The target was the hemagglutinin/amebocyte aggregation factor of Limulus polyphemus: WVNDWDGALNFQCQLKDSIKTISSIHSNHHEDRRWNFGCERTLRDPSCYFTNYVNDWDKLLHFTCKSGEAIAGFNSYHDNRREDRRWKIYCCKDKNKCTDYRTCAWTGYVNSWDGDLHYTVPKDYVLTGVISEHDNHREDRRWKFQHCRLKNC

The starting design was an 81-residue minibinder: QTPKEEFLDEAKERLKEMLGDNFDKVKIAKAKYEDGKLTVVVVEYFPHSNSYIYWKYIFEKDEDGEPVAIDKDSKSVENKN

This is the structural model for those sequences.
């Protein structure tokens, strides 16, 4: 796991990699999640940056990296009073690899409230976007992911 | 059936692919056909955050007559009622 309960999360794939797998477990005691990420070599000559925070406390998270960019990491911190996290996204643009936006697809919710989250980016795709809704009663988030086919450009 | 109606039916199949399971949860807010381009806006409501996501897609037919998304965008709006 890349974070402790209630702890800050900062994860970046190695240069030229992008997110391949996402795993998470929830604790009702901590009202938080621990996360783990896997990476895959997908890029050739990337230029990467972290966004600012893409969500407000308890609000809908809806974020997509710019056209042609892939997600290669996450930064997040937890607020014990809010029992929620704010997120930054690590987006990478490659000089030679592009997303084919015509192939972009959203998943449905990949986890149940309080349930384990396991997601794998499909073969030849990269992760490009996230949606997350917070439930104040459960103090948890459900997640949807956008993936797009990668092509040479 | 008109060319617009036929194109819209074909574009819905592409939308099902792009939205997956979410296609059954969205409503078509706008469909406009003009100059060979079909603009479709769909909307999903998120009850726990009292928010909407609008997806906008612009379709054109390719050389083989297949609908292809040539533009896409999305935005979220919090309902302030």
């Amino acid at each position: 796991w890349v974070n402790d309960w209630d702890g800050a999360l900062n994860f970046q794939c190695q240069l030229k990699d992008s997110i391949k797998t996402i795993s998470s477990i929830h604790s009702n005691h901590h009202e938080d999640r621990r996360w783990n990420f896997g990476c895959e070599r997908t890029l050739r000559d990337p230029s990467c940056y972290f966004t600012n925070y893409v969500n407000d406390w308890d609000k809908l998270l809806h974020f997509t990296c710019k056209s042609g960019e892939a997600i290669a990491g996450f930064n997040s911190y937890h607020d014990n009073r809010r029992e929620d996290r704010r997120w930054k996204i690590y987006c990478c643009k490659d000089k030679n690899k592009c997303t084919d936006y015509r192939t972009c697809a959203w998943t449905g919710y990949v986890n149940s409230w309080d349930g384990d989250l396991h997601y794998t980016v499909p073969k030849d795709y990269v992760l490009t976007g996230v949606i997350s809704e917070h439930d104040n009663h459960r103090e948890d988030r459900r997640w949807k992911f956008q993936h797009c086919r990668l092509k040479n450009c | 059936q008109t060319p617009k109606e036929e194109f819209l039916d074909e574009a819905k199949e592409r939308l099902k692919e792009m939205l997956g399971d979410n296609f059954d949860k969205v409503k078509i807010a706008k469909a406009k056909y003009e100059d060979g381009k079909l603009t479709v806006v769909v909307v999903e409501y998120f009850p726990h955050s009292n928010s909407y996501i609008y997806w906008k897609y612009i379709f054109e037919k390719d050389e083989d007559g297949e609908p292809v998304a040539i533009d896409k965008d999305s935005k979220s709006v919090e309902n302030k009622n």

The site on the target comprised helical residues Y101 to T103, strand residues H62, I131, E133 to D135, K144 and Q146, and loop residues K59, L60, C104 to Y109 and W113. Every structure and outcome here was computed, and none was measured. Each variant was made from the best binder so far, the baseline, and compared with it.

## Variant 1: N22->Q

N22->Q, in the binder's second helix, ranked lower than the start. Neither design could be placed reliably on the target, so no contacts explained the loss.

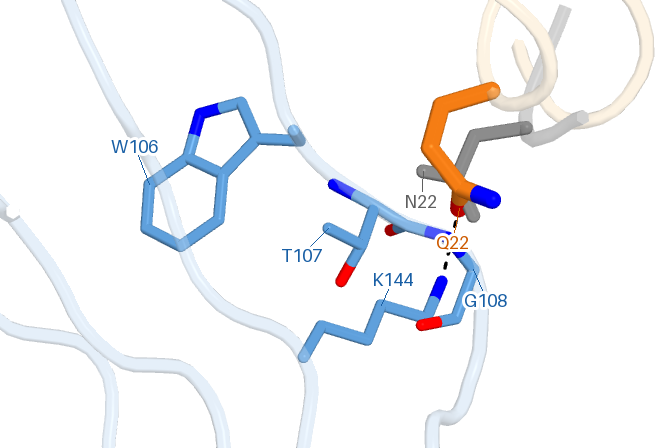
N22->Q with target W106, T107, G108 and K144, showing the old side chain in gray, the new in orange and the target's residues in blue. Here and below, any dashes link polar atoms that lie close in one sampled model; the description keeps to bonds found in a majority of the models.

## Variant 2: K75->N and E78->Y

K75->N and E78->Y, in the fourth strand, left the ranking about level. The binder's placement remained uncertain.

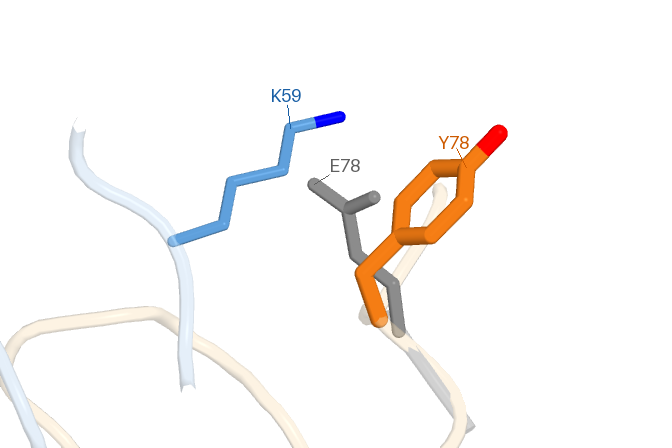
E78->Y with target K59.

## Variant 3: H48->N

The loop mutation H48->N made no appreciable predicted difference. There was still no dependable interface to read, and the start remained the baseline.

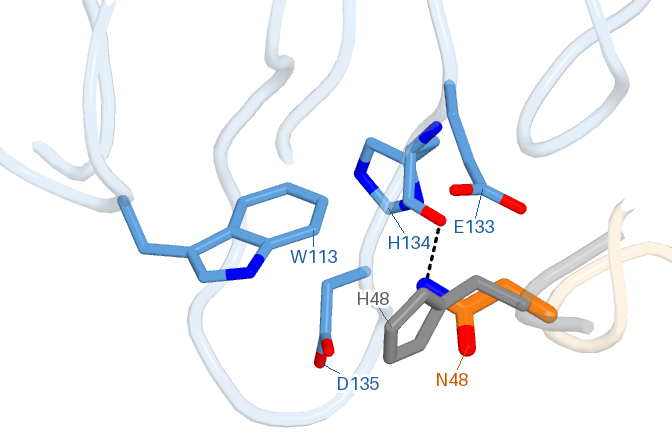
H48->N with target W113, E133, H134 and D135.

## Variant 4: W55->F

W55->F, in the third strand, gave a large predicted gain and became the baseline. The binder now took up a credible position, with F55 against target W106 and I131. The smaller ring probably fitted this hydrophobic patch where the indole could not, although the tryptophan's own contacts were too uncertain to compare.

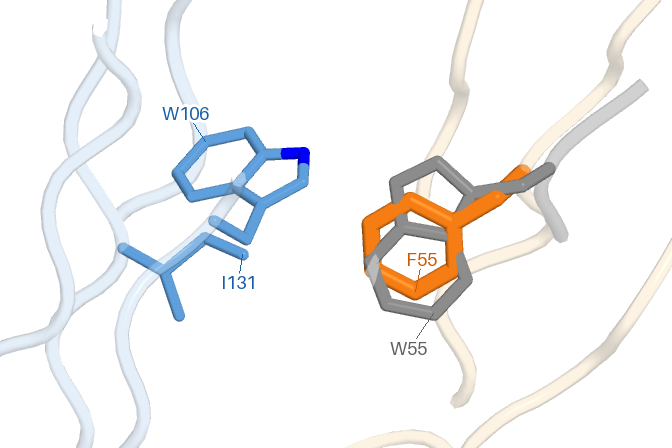
W55->F with target W106 and I131.

## Variant 5: M18->Q and K72->M

With M18->Q in the first helix and K72->M in the fourth strand, the modelled interaction got slightly stronger, and both were kept. Q18 retained the main-chain hydrogen bond to target W106 and added bonds to the backbone of target Y101 and C104, a job that suits an amide better than a thioether. M72 lay against target Y101 and C104 as the lysine had, but gave up a hydrogen bond to target Q146. Neither mutation could be credited alone.

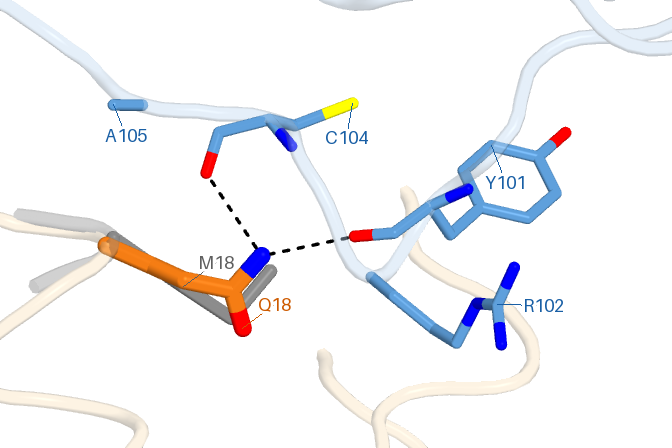
M18->Q with target Y101, R102, C104 and A105.

## Variant 6: F46->Q and H48->L

F46->Q, in the second strand, together with H48->L produced a predicted loss. F46 had covered target L60, I131 and E133, whereas glutamine kept only L60 and hydrogen-bonded to target Y109. L48 still met target W113 and D135, but binder residues 48 and 49 both lost their hydrogen bonds to target E133. Removing the ring from a hydrophobic surface was a plausible cause, though not an isolated one.

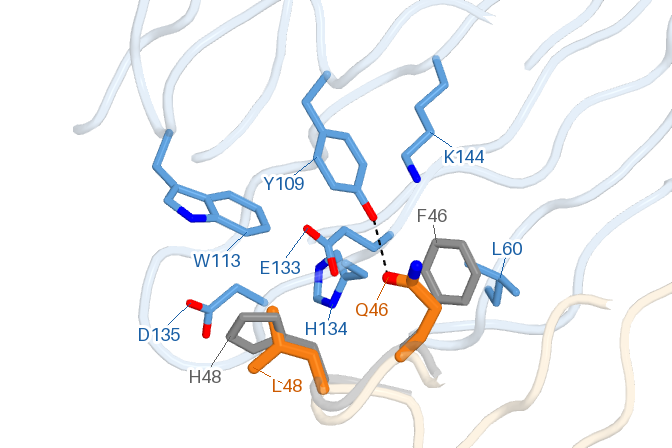
F46->Q and H48->L with target L60, Y109, W113, E133 and D135.

## Variant 7: S49->D

The loop mutation S49->D was expected to make a much weaker binder. The serine had rested on target L60 and hydrogen-bonded to target E133, and with aspartate the binder had no reliable placement. A carboxylate so close to that glutamate was probably repelled.

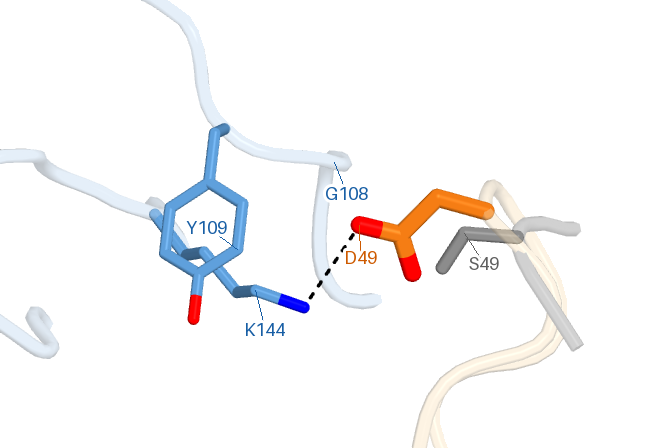
S49->D with target G108, Y109 and K144, the old binder superposed on the new pose.

## Variant 8: H48->E and E78->P

H48->E with E78->P ranked about level with the baseline and was not kept. E48 preserved the backbone hydrogen bond to target E133, but left target W113 and brought a like charge near target D135. P78 gave up the salt bridge to target K59. Apparently neither the histidine's packing nor that bridge was essential.

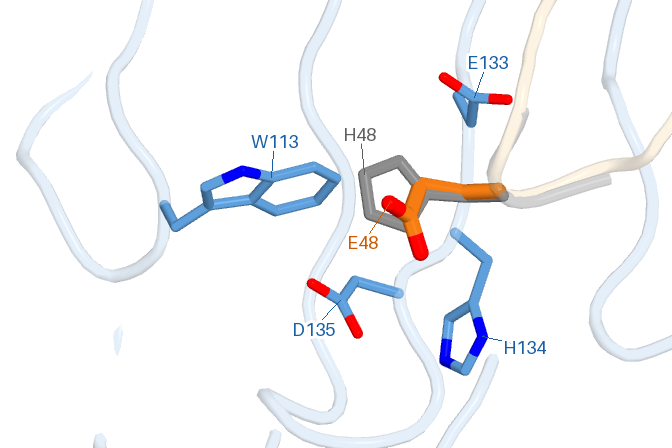
H48->E with target W113, E133, H134 and D135.

## Variant 9: Q18->F and S49->D

Combining Q18->F with S49->D brought a large predicted loss. The complex became too uncertain to interpret. Phenylalanine cannot make glutamine's side-chain hydrogen bonds, but S49->D had been enough to do this alone, so the effect of F18 was unknown.

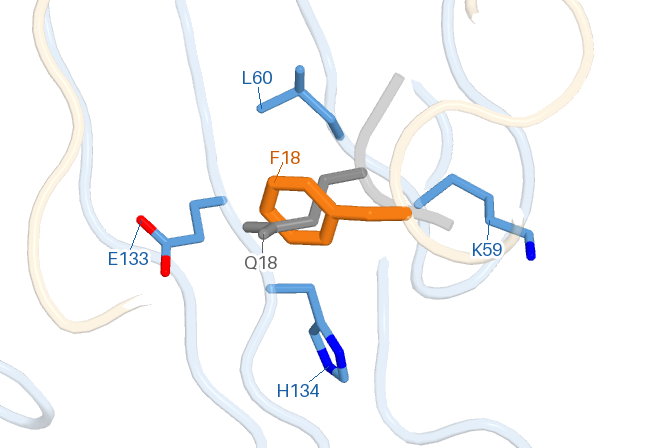
Q18->F with target K59, L60, E133 and H134, the old binder superposed on the new pose.

## Variant 10: V68->E

V68->E, in the fourth strand, left the modelled interaction essentially unchanged, and valine stayed. Both side chains leaned on target R102, and the glutamate formed no salt bridge despite its complementary charge.

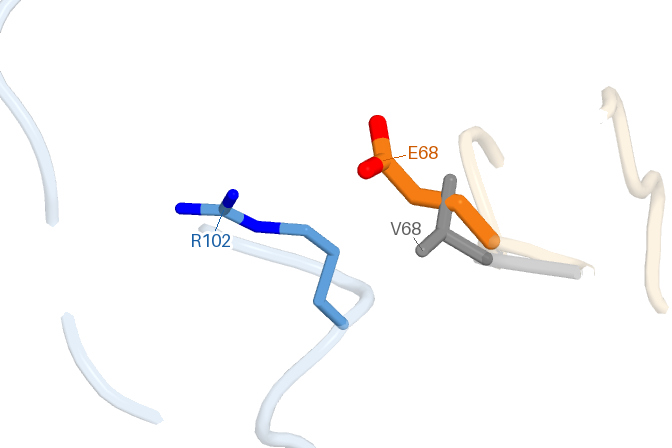
V68->E with target R102.

## Variant 11: L19->Q and N22->I

The helix mutations L19->Q and N22->I ranked far lower. L19 had only grazed target W106, while Q19 hydrogen-bonded to the backbone of target C104 and W106. I22 packed against target W106 and K144, but could not replace the asparagine's bonds to target K144 and the T107 backbone. Binder Q18 also lost its bonds to target Y101 and W106, gaining one to R102. The new contacts seemed a poor exchange for the original polar network.

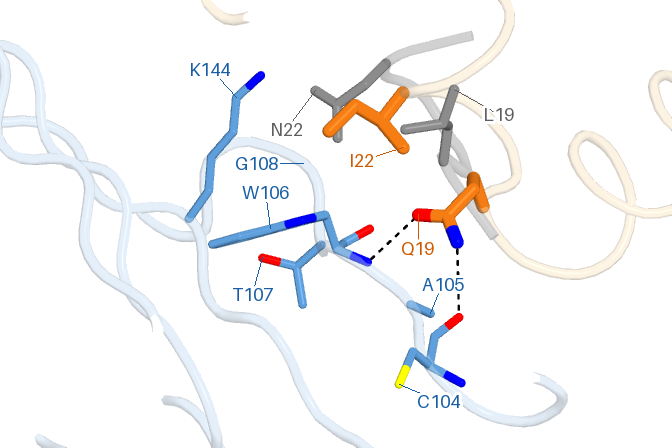
N22->I and L19->Q with target C104 to G108 and K144.

## Variant 12: I70->F and S76->Y

A large predicted loss followed I70->F and S76->Y in the fourth strand. I70 had brushed target Y101, and S76 had hydrogen-bonded to target H62. With the rings in place the binder no longer docked convincingly, perhaps because one or both crowded the interface.

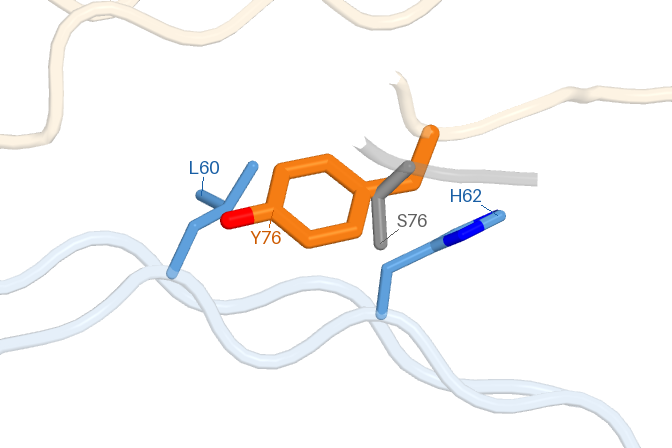
S76->Y with target L60 and H62.

## Variant 13: H48->K and M72->F

H48->K with M72->F made little predicted difference, and the baseline stood. K48 added a salt bridge to target D135 but approached the positive target R138. F72 kept target Y101 and exchanged C104 for T64 and W106. Binder S49 lost its contacts with target L60 and E133, so gains and losses may have cancelled.

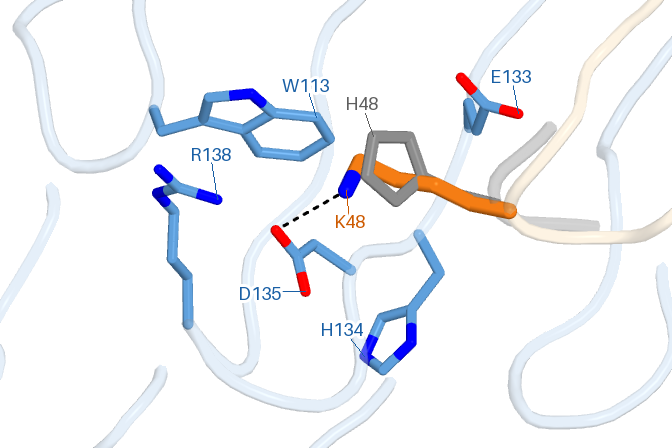
H48->K with target W113, E133, D135 and R138.

## Variant 14: K25->I and A69->V

K25->I in the second helix and A69->V in the fourth strand made the modelled interaction stronger, and both entered the baseline. K25 had held a positive charge near target K144, which the neutral isoleucine merely skimmed. V69, like the alanine, sat against target Y101. Relief of repulsion, fuller packing on the tyrosine ring, or both could explain the gain.

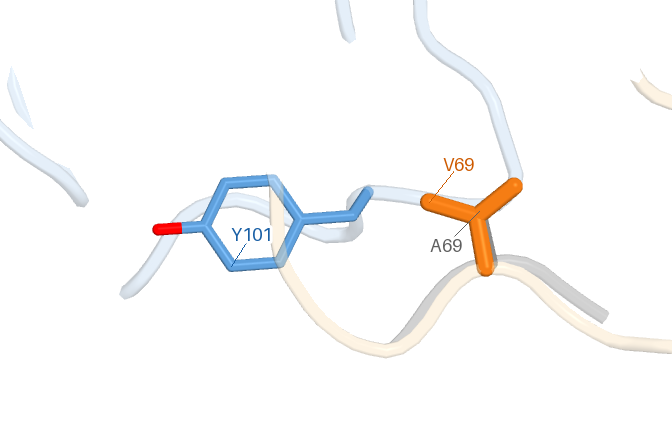
A69->V with target Y101.

## Variant 15: S49->Y and D71->F

With S49->Y and D71->F, the design was expected to be a much weaker binder. Y49 spread over target K59, L60, E133 and H134, hydrogen-bonding to the H134 backbone instead of E133. F71 packed against target Y101, which the aspartate had scarcely reached. However, binder F46 lost target I131, and binder H48 lost its packing on target W113 and E133, suggesting that the bulky tyrosine displaced its neighbours.

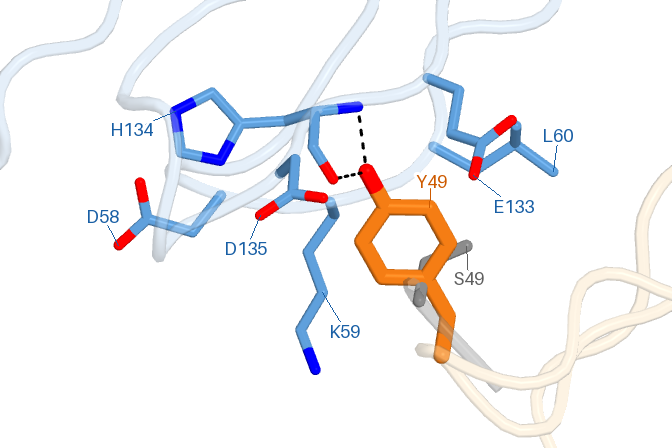
S49->Y with target K59, L60, E133 and H134.

## Variant 16: H48->N

On this baseline, H48->N ranked about the same and was not adopted. N48 stayed against target E133 and hydrogen-bonded to the backbone of target H134, while leaving W113 and D135. The imidazole again looked dispensable.

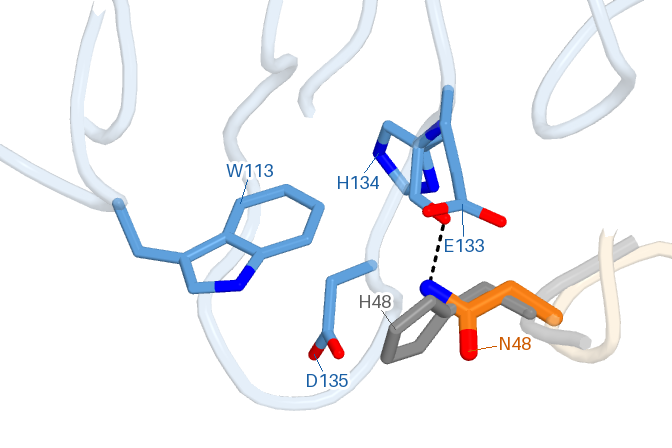
H48->N with target W113, E133, H134 and D135.

## Variant 17: I25->W and S51->Y

The modelled interaction got weaker with I25->W and the third-strand mutation S51->Y. W25 lost the isoleucine's light contact with target K144 and found no lasting replacement. Y51 kept target L60 and reached target K59, which binder E78 no longer packed against. The contacts did not show which ring was responsible.

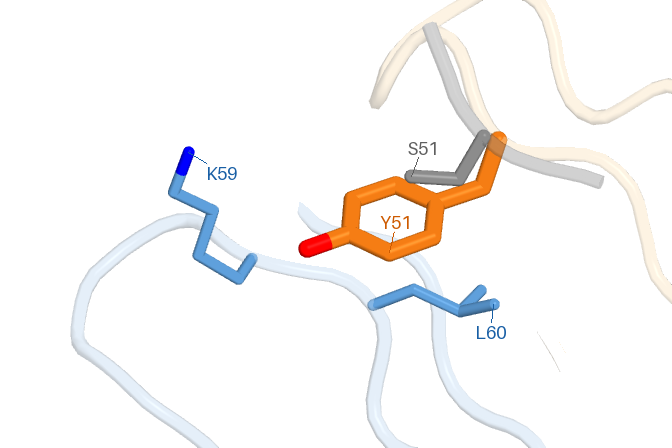
S51->Y with target K59 and L60.

## Variant 18: S51->V and I70->V

S51->V with I70->V ranked lower. Their own contacts hardly changed, with V51 on target L60 and V70 at the fringe of target Y101. Binder S49, S76 and E78 lost packing on target L60, H62 and K59 respectively, which may have reflected a small shift of the sheet.

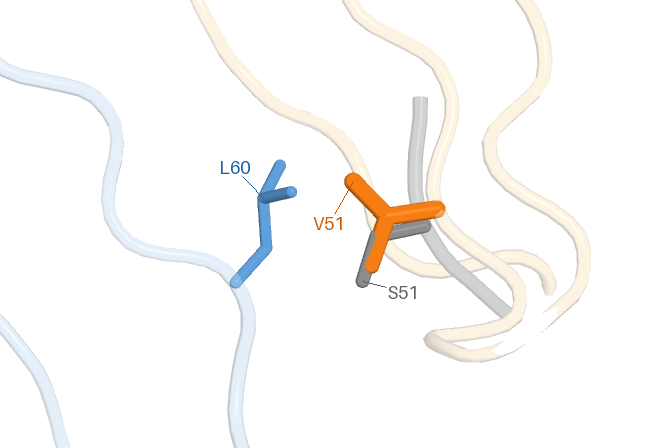
S51->V with target L60.

## Variant 19: P47->H and M72->I

P47->H and M72->I gave a large predicted loss. P47 had made only marginal contact with target E133, M72 had lain on target Y101 and C104, and the new complex was poorly defined. The loop may have needed proline's rigidity, or the branched isoleucine may have fitted badly.

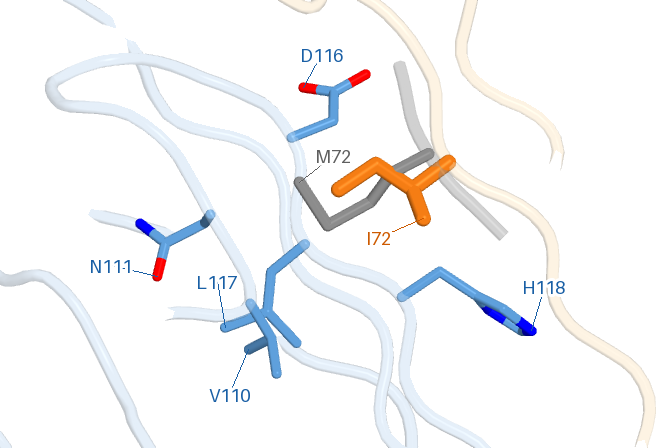
M72->I with target V110, N111, D116, L117 and H118, the old binder superposed on the new pose.

## The final design

The best design was variant 14, carrying M18->Q, K25->I, W55->F, A69->V and K72->M: QTPKEEFLDEAKERLKEQLGDNFDIVKIAKAKYEDGKLTVVVVEYFPHSNSYIYFKYIFEKDEDGEPVVIDMDSKSVENKN

It ranked far higher than the start, and its interface was predicted with moderate confidence.

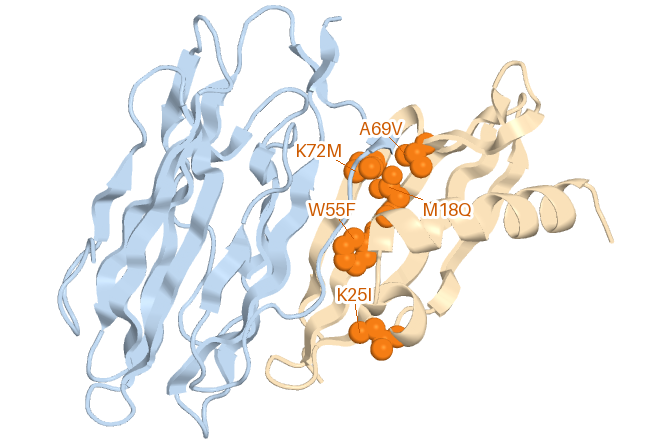
The final complex, with the target pale blue, the binder pale orange and side chains that differ from the start as orange spheres.

The predictions favored a hydrophobic centre, with binder F46, I53 and F55 covering target L60, W106 and I131. Phenylalanine in place of tryptophan at 55 was the only gain traced to a single mutation. Around that centre they favored amides at binder 18 and 22 to hydrogen-bond to the target backbone, and nonpolar residues at 69 and 72 against target Y101. Target K144 was met by a salt bridge from binder E44, which was never varied, and by a neutral isoleucine at 25. Binder serines 49, 74 and 76 supplied hydrogen bonds to target E133 or H62.

Binder positions 48, 68 and 78 tolerated change, and complementary charges at 48 and 68 brought no predicted benefit. The predictions disfavored aspartate at 49 most clearly. With the caution that paired mutations require, they also argued against enlarging the serines at 49, 51 and 76, replacing F46 or P47, and disturbing L19 and N22.